The target was glutaredoxin from Caudoviricetes.

Target sequence: MDSIMSQPYKIIVYSKPACVQCNAVKKWLDERQIAYETFDVTTDDGAEGFAKITGWGYQQVPVTVVRDTESNELVEHFGGNAVTKLLGYFPKDQFPRIKK

Starting nanobody, numbered sequentially along the chain: QVQLQESGGGLVQPGGSLRLSCAASGLTLGDYSLGWFRQAPGKEREFVAMINWRRGSTDYADSVKGRFTISRDNGKNTVYLQMDSLKPEDTAVYYCAAMRREYDYGGNLTLYVSWGQGTQVTVSS

Folding the sequences together gives this model.
């Protein structure tokens, strides 16, 4: 199955510049061609995300938000380089790492 | 340093209205967003509404859009939540929150939240 054609979850990554763990999450997604939005919580464009993740109790980025693509309902949010959580949403057999 | 004092909670019939107030002190510097979260019994605290203090931009949870309005009074350092068309599902303790971001000298970003004590809103016939 082509993983690009069937993405059941929408991913948002709240991040900042010079953030090693933010880059690791983004790289993990990029390598599997998983679409995501990203917002820099230090800018005006990221101000909504900053308020939301701060109110959820996160003190640091990255924060990853998972929404159902069809309903747009919030499924889960979590912090850090959470590869195990991401694998739960994007199994390797459906979203393989793409080598170049 | 930031202190928040909520008021305006109470018992109201479905379809009714309430206005919550949050008086903030200690907002001397920084890029603050003020807002409201709520927690119903047995549930996690959830986002309701926010306003960026300096710019006045707002955002709302989908469940309250069109029914709730957040606003501010810069002269009194007060944030309001006007709640209209209230439903039993809106029953919760409502918490005022002040949210800011801070950089240290090493460039590390830390996010801070300060909470008020909460005010009970009960929507029941």
């Amino acid at each position: 199955m082509d993983s690009i054609m069937s993405q059941p979850y929408k991913i948002i990554v709240y991040s900042k510049p010079a953030c090693v763990q933010c880059n690791a999450v983004k790289k993990w997604l990029d390598e599997r061609q998983i679409a995501y939005e990203t917002f820099d919580v230090t800018t005006d464009d990221g101000a909504e995300g900053f308020a939301k993740i701060t109110g959820w109790g996160y003190q640091q980025v990255p924060v990853t938000v998972v929404r159902d693509t069809e309903s747009n309902e919030l499924v889960e949010h979590f912090g850090g380089n959470a590869v195990t959580k991401l694998l739960g949403y994007f199994p390797k057999d459906q979203f393989p790492r793409i080598k170049k | 340093q930031v202190q928040l004092q909520e008021s305006g909670g109470g018992l109201v019939q479905p379809g009714g209205s309430l206005r919550l107030s949050c008086a903030a002190s200690g907002l001397t510097l920084g890029d603050y967003s003020l807002g409201w979260f709520r927690q119903a019994p047995g549930k996690e605290r959830e986002f309701v509404a926010m306003i960026n203090w300096r710019r006045g931009s707002t955002d709302y949870a989908d469940s309250v859009k069109g029914r709730f309005t957040i606003s501010r009074d810069n002269g009194k350092n007060t944030v309001y939540l006007q709640m209209d068309s209230l439903k039993p599902e809106d029953t919760a303790v409502y918490y005022c929150a002040a949210m800011r971001r801070e950089y240290d000298y090493g460039g590390n970003l830390t996010l801070y939240v300060s909470w008020g004590q909460g005010t009970q809103v009960t929507v029941s016939s």

All structures and outcomes here are computed predictions, and none was measured in an experiment.

The Gly107Asp/Leu109Gln mutant underperformed the starting nanobody in silico. In the binder's CDR3, Leu109 had rested against target Lys16, which Gly107 only grazed. The mutant could not be placed reliably, so there were no new contacts to examine. Losing leucine's contact with the hydrocarbon stem of the lysine may have hurt.

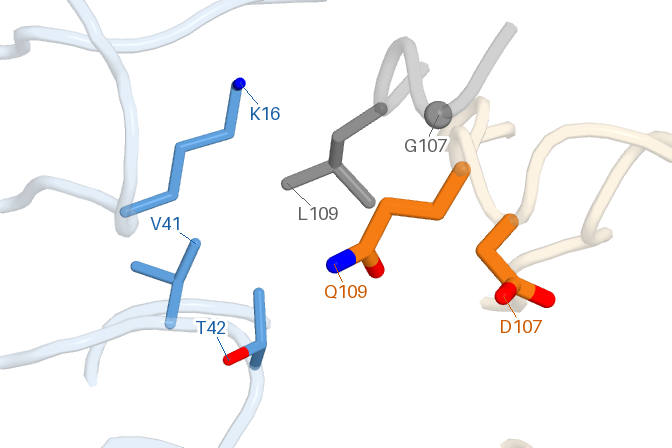
Gly107Asp/Leu109Gln laid onto the earlier pose near target Lys16, Val41 and Thr42, with old side chains gray, new ones orange and target residues blue. Throughout, dashed lines are the polar contacts of just the one model drawn; the discussion ignores those that don't recur across predictions.

Leu109His underperformed the starting sequence by a wide margin. It too gave no dependable binding pose, and here a single mutation was responsible. A flexible aliphatic side chain apparently suited the spot beside target Lys16 better than a polar ring did.

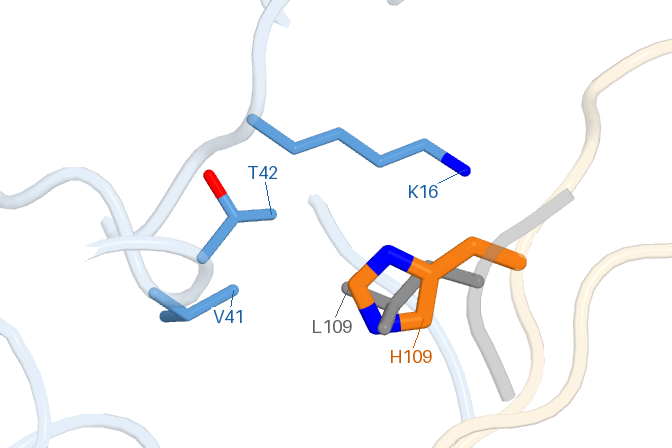
Leu109His beside target Lys16, Val41 and Thr42.

Leu111Phe/Tyr112Ser outperformed the start and became the parent sequence. In CDR3, Leu111 had packed against target Phe50, Ile53 and Gln59, with a backbone hydrogen bond to Gln59. Phenylalanine kept all of that and also reached target Val41, Thr54, Gln60 and Val61, while binder residue 112 only brushed Thr54 before and after. Fuller packing of this largely hydrophobic patch could explain the gain, but the serine may also have contributed.

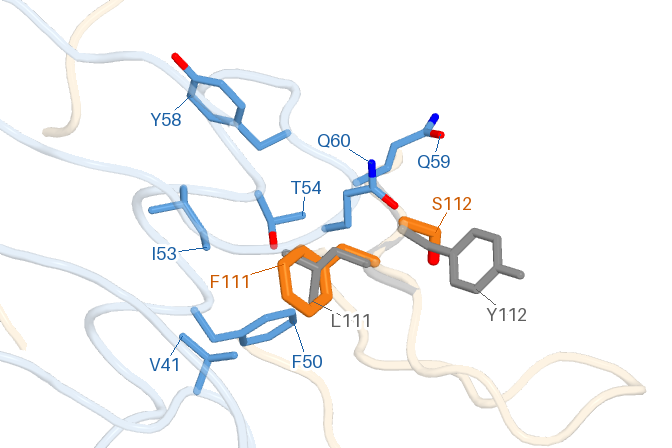
Leu111Phe/Tyr112Ser among target Val41, Phe50, Ile53, Thr54 and Gln59.

With Met99Arg/Val113Ile, the design fell far below the parent sequence. In CDR3, Met99 had lain across target Phe50, Ala51 and Thr54, and Val113 against Thr54. No reliable pose emerged for the mutant. Forcing a charge onto a mostly nonpolar surface was a likely problem, although the larger isoleucine could not be ruled out.

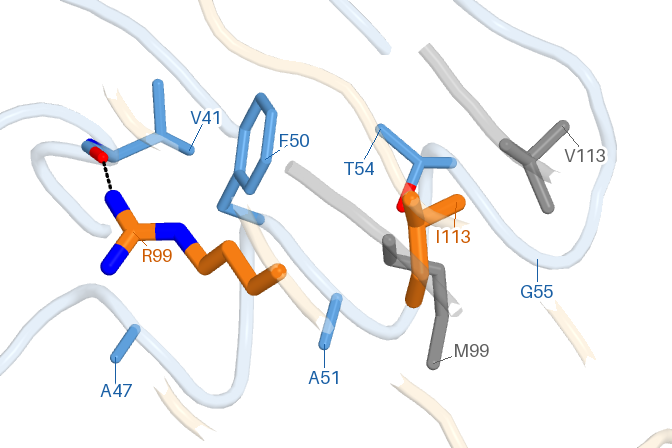
Met99Arg/Val113Ile near target Phe50, Ala51 and Thr54.

Asn52Arg/Arg101Met outperformed the parent sequence in silico, and both mutations were carried forward. In CDR2, Asn52 had hardly reached target Ala47, whereas the longer arginine formed a salt bridge with Asp44 and a hydrogen bond to the Thr43 backbone. In CDR3, methionine gave up Arg101's hydrogen bond to the target Val41 backbone and packed against Val41, Thr42 and Phe50. The pair plausibly worked by placing positive charge beside an acid while removing it from a greasier patch.

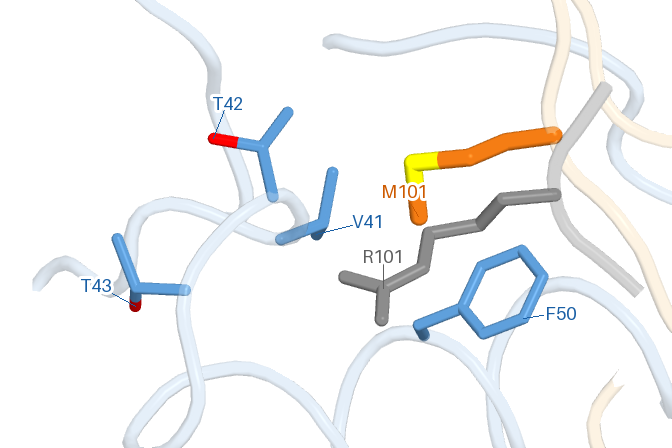
Arg101Met against target Val41, Thr42, Thr43 and Phe50.

Met99Leu on its own outperformed the parent sequence and was kept. Leucine touched the same target residues, Phe50, Ala51 and Thr54, and binder Phe111 regained a contact with Thr54. The gain came despite binder Asp62 approaching the like-charged target Glu48. The contacts explained little, but leucine may have fitted this surface with less flexibility to lose.

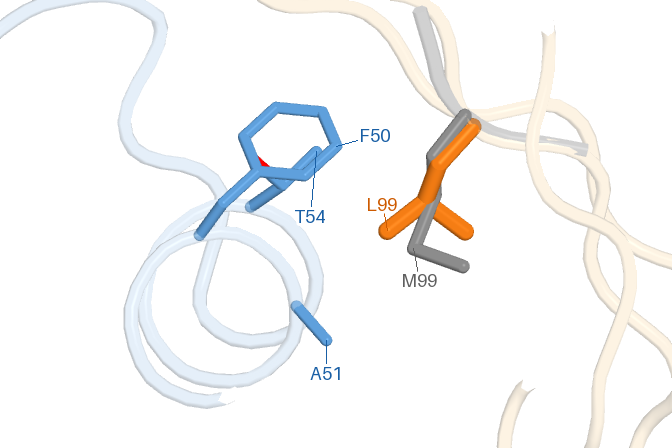
Met99Leu facing target Phe50, Ala51 and Thr54.

Arg100Ala/Phe111Leu performed about level with the parent sequence, which stayed in place. Binder residue 100 only skimmed target Phe50 in either form. Leu111 held on to target Phe50, Ile53 and Gln59, including the backbone hydrogen bond, but lacked the ring's wider reach, and binder Arg52 lost its salt bridge. Those losses had no clear net cost, a reason for caution in crediting the earlier gain to phenylalanine alone.

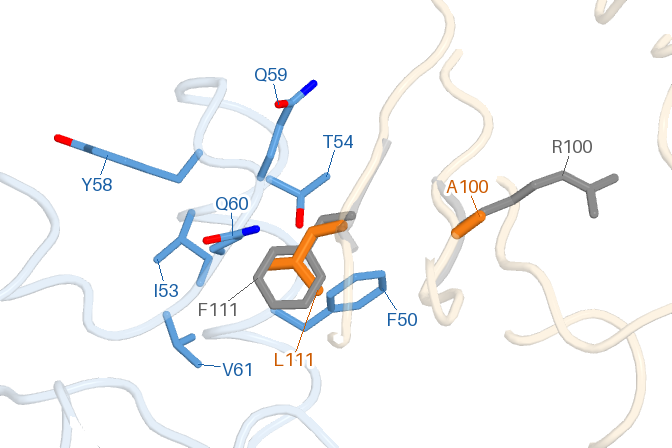
Arg100Ala/Phe111Leu near target Phe50, Ile53, Gln59 and Val61.

Arg100Glu/Phe111Ile underperformed heavily. Glu100 made no lasting target contact, and Ile111 touched only target Phe50 and Thr54, without the backbone hydrogen bond to Gln59. The pose shifted, and the binder's framework residues Phe37 and Phe47 came off target Ala51. Isoleucine branches close to the backbone and may have disturbed the pairing with Gln59, though the charge reversal could share the blame.

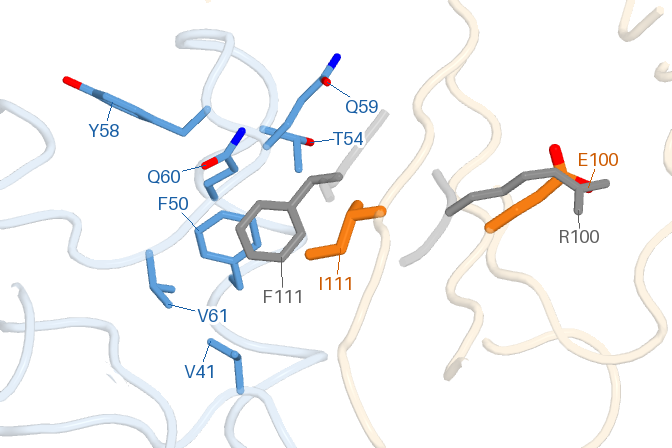
Arg100Glu/Phe111Ile with target Phe50, Thr54 and Gln59.

The Leu99Met/Phe111Leu mutant underperformed the parent sequence. Methionine still met target Phe50, Ala51 and Thr54, while Leu111 again covered a smaller patch and binder Phe47 lost target Lys52. Since Phe111Leu had been tolerated alongside Arg100Ala, undoing the favorable leucine at 99 seemed the likelier cause.

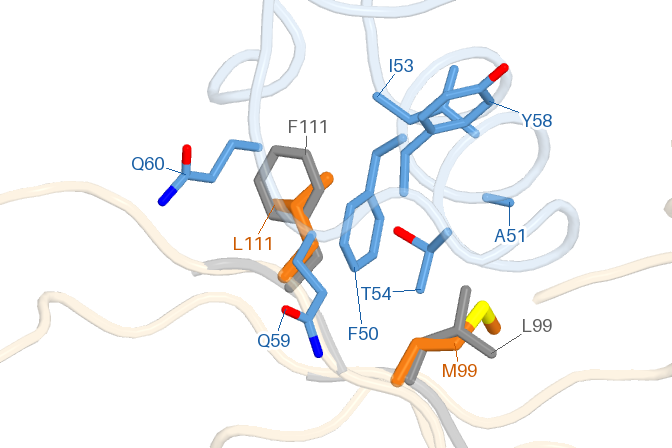
Leu99Met/Phe111Leu beside target Phe50, Ala51, Ile53 and Thr54.

Arg100Gly/Phe111Leu roughly matched the parent sequence and was not adopted. Glycine remained at the fringe of target Phe50, Leu111 preserved the backbone bond to target Gln59, and binder Met50 picked up a contact with target Phe50. The arginine side chain at 100 thus appeared to contribute little.

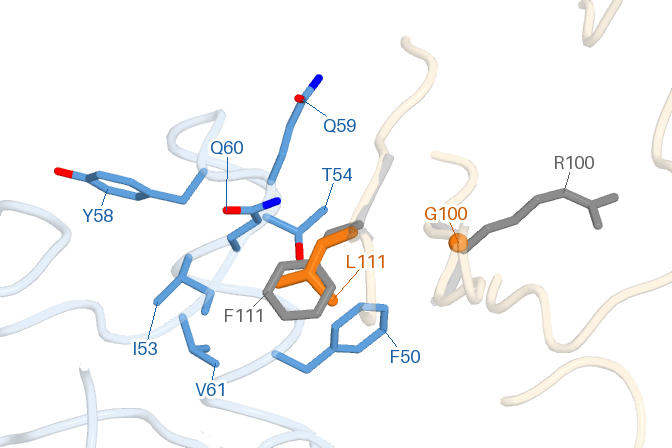
Arg100Gly/Phe111Leu around target Phe50, Ile53 and Gln59.

Phe111Tyr drastically underperformed in silico. Tyrosine retained the backbone bond to target Gln59 and most of the packing, but lost Val41 and Thr54. That was a modest change in contacts for so large a drop. The only chemical difference was a hydroxyl, which may have been crowded or left without a hydrogen-bond partner in the nonpolar site.

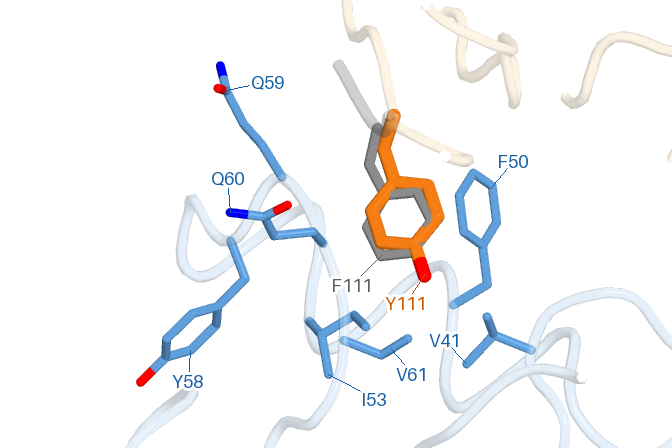
Phe111Tyr among target Val41, Phe50, Ile53, Gln59 and Val61.

Asp59Asn/Ser112His outperformed the parent sequence and replaced it. In CDR2, Asp59 had pressed against target Glu48, putting two acids together, whereas the neutral asparagine only lightly touched Ala47 and Glu48. Binder residue 112 stayed in marginal contact with target Thr54. Relief of charge repulsion was the natural reading, although neither mutation was tested alone.

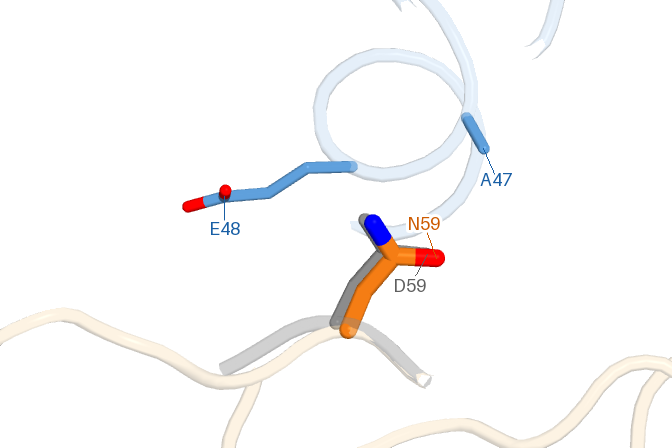
Asp59Asn next to target Ala47 and Glu48.

Leu99Phe/Thr110Gln made no appreciable difference, so the parent sequence was retained. Phe99 covered target Phe50, Ala51 and Thr54 as leucine had, and Gln110 gave up threonine's faint contact with target Gln59. Binder Phe111 lost target Val41 and its backbone bond to Gln59. Position 99 seemed able to hold a larger hydrophobe, and that hydrogen bond looked dispensable in this setting.

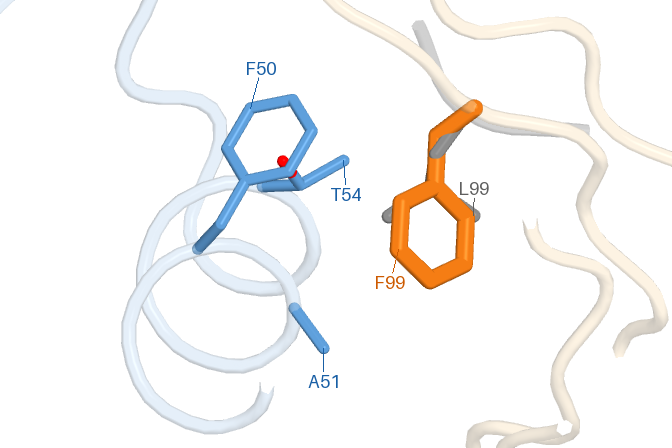
Leu99Phe over target Phe50, Ala51 and Thr54.

Met101Phe/Leu109Asp underperformed by a large margin. Asp109 gained a salt bridge with target Lys16 and a backbone hydrogen bond with Val61, while Phe101 added Lys16 to its contacts with target Thr42 and Phe50. Elsewhere, binder Phe47, Leu99 and Phe111 lost target Lys52, Ala51 and Val41, respectively. Perhaps the new polar bonds could not repay the lost packing and the cost of stripping water from aspartate.

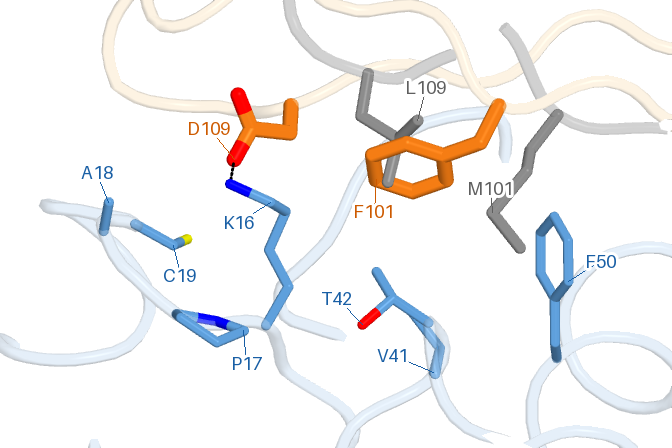
Met101Phe/Leu109Asp near target Lys16, Val41, Thr42 and Phe50.

Leu99Met/Arg100Ala trailed the parent sequence in silico. Residue 99 still packed against target Phe50, Ala51 and Thr54, and residue 100 remained peripheral, though binder Met50 lost target Ala51. Together with the earlier single mutation, this pointed to a preference for leucine over methionine at 99.

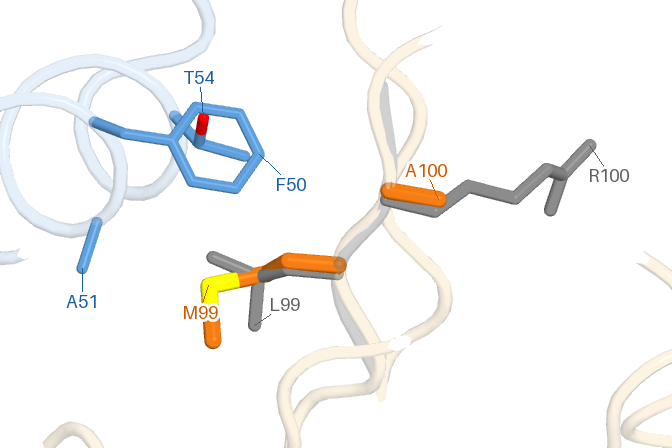
Leu99Met/Arg100Ala alongside target Phe50, Ala51 and Thr54.

Leu99Ile/Phe111Leu strongly underperformed the parent sequence. Ile99 kept target Phe50 and Thr54 but no longer reached Ala51, Leu111 made its usual narrower set of contacts, and binder Trp115 left target Gly55. Because leucine at 111 had been tolerated in other mutants, suspicion fell on isoleucine's branched shape at 99.

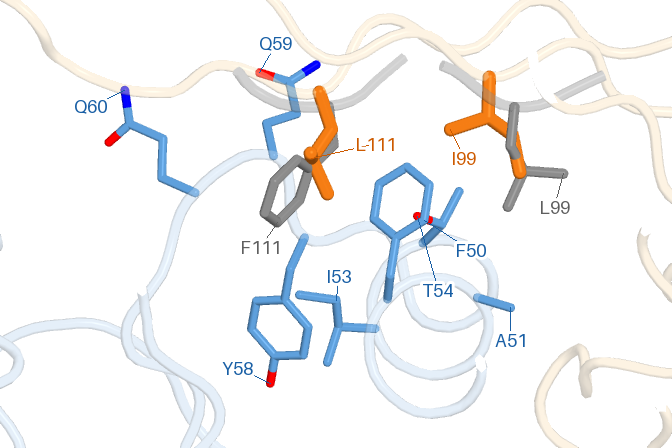
Leu99Ile/Phe111Leu with target Phe50, Ala51, Ile53 and Thr54.

Arg55Asn/Phe111Leu came out about even with the parent sequence and was set aside. In CDR2, Arg55 had formed a salt bridge with target Asp44, while asparagine found no stable partner. Binder Arg52 lost its bridge too, and Leu111 packed against target Phe50, Ile53, Thr54 and Gln59. The contacts did not explain why losing both bridges cost so little.

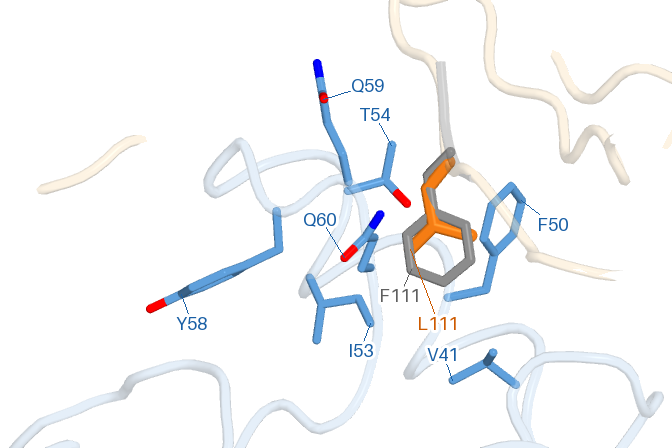
Phe111Leu against target Phe50, Ile53, Thr54 and Gln59.

With Met101Tyr/Thr110His, the design underperformed. Tyrosine kept methionine's contacts with target Thr42 and Phe50 and added a hydrogen bond to the Thr42 backbone, while residue 110 still just grazed target Gln59. Binder Leu99 lost target Ala51, as it had in the Phe101 mutant, so a ring at 101 may have disturbed the neighboring packing.

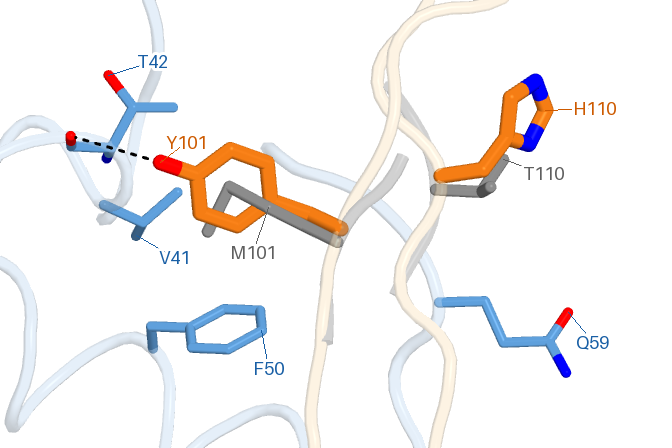
Met101Tyr/Thr110His near target Val41, Thr42, Phe50 and Gln59.

Arg55Thr/Leu109Lys underperformed the parent sequence in silico. Threonine lost the salt bridge to target Asp44, and Lys109 left target Lys16 for glancing contacts with Thr42, Gln59 and Gln60. Removing Arg55 had been tolerated before, so lost packing and repulsion between the lysines seemed the more probable explanation.

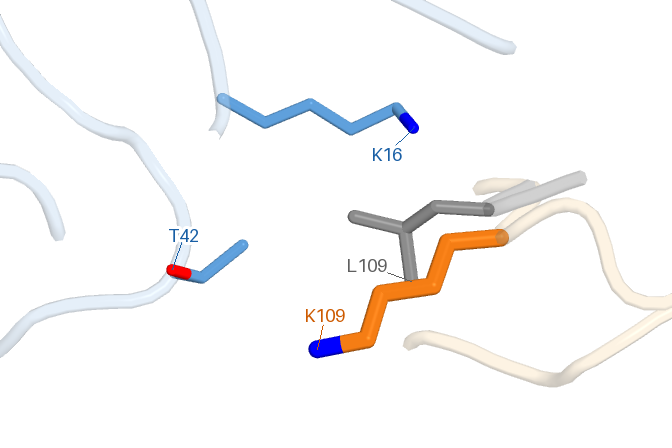
Leu109Lys beside target Lys16 and Thr42.

The best design overall carried Asn52Arg/Asp59Asn/Met99Leu/Arg101Met/Leu111Phe/Tyr112His. It far outperformed the starting nanobody in silico, and its interface was predicted with confidence.

Final sequence: QVQLQESGGGLVQPGGSLRLSCAASGLTLGDYSLGWFRQAPGKEREFVAMIRWRRGSTNYADSVKGRFTISRDNGKNTVYLQMDSLKPEDTAVYYCAALRMEYDYGGNLTFHVSWGQGTQVTVSS

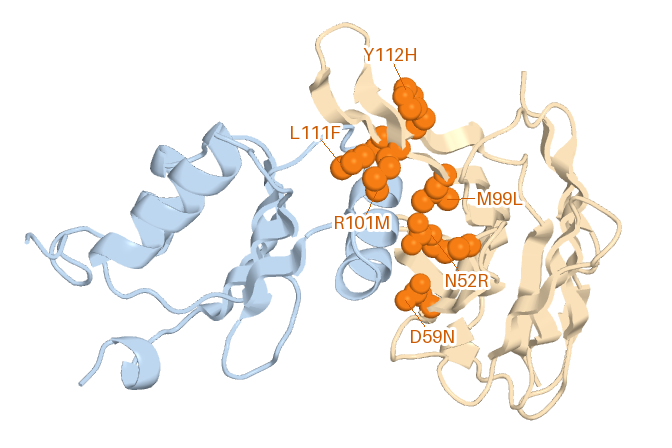
The whole final complex, with the target pale blue, the binder pale orange and side chains that differ from the start as orange spheres.

The predictions favored a binder that covered the target's Phe50, Ala51, Ile53 and Thr54 and the nearby loops with well-shaped hydrophobic CDR3 side chains. That meant leucine at binder position 99, with phenylalanine tolerated, and phenylalanine at 111, with leucine tolerated. Methionine at 101 and leucine at 109 extended the patch to target Thr42 and Lys16. The binder's framework residues Phe37, Phe47 and Trp115 added packing but were never varied. In CDR2, the favored designs placed arginine at 52 near target Asp44 and a neutral residue at 59 near target Glu48, while the binder's Arg55 and Arg100 looked replaceable.

The clearest things to avoid in the binder were tyrosine at 111, histidine at 109 and a return to methionine at 99. Paired mutations also argued against other polar or charged residues at 109, arginine at 99, isoleucine at 99 or 111, and aromatic rings at 101. Extra hydrogen bonds or salt bridges did not improve predicted binding when they came with lost packing on target Ala51.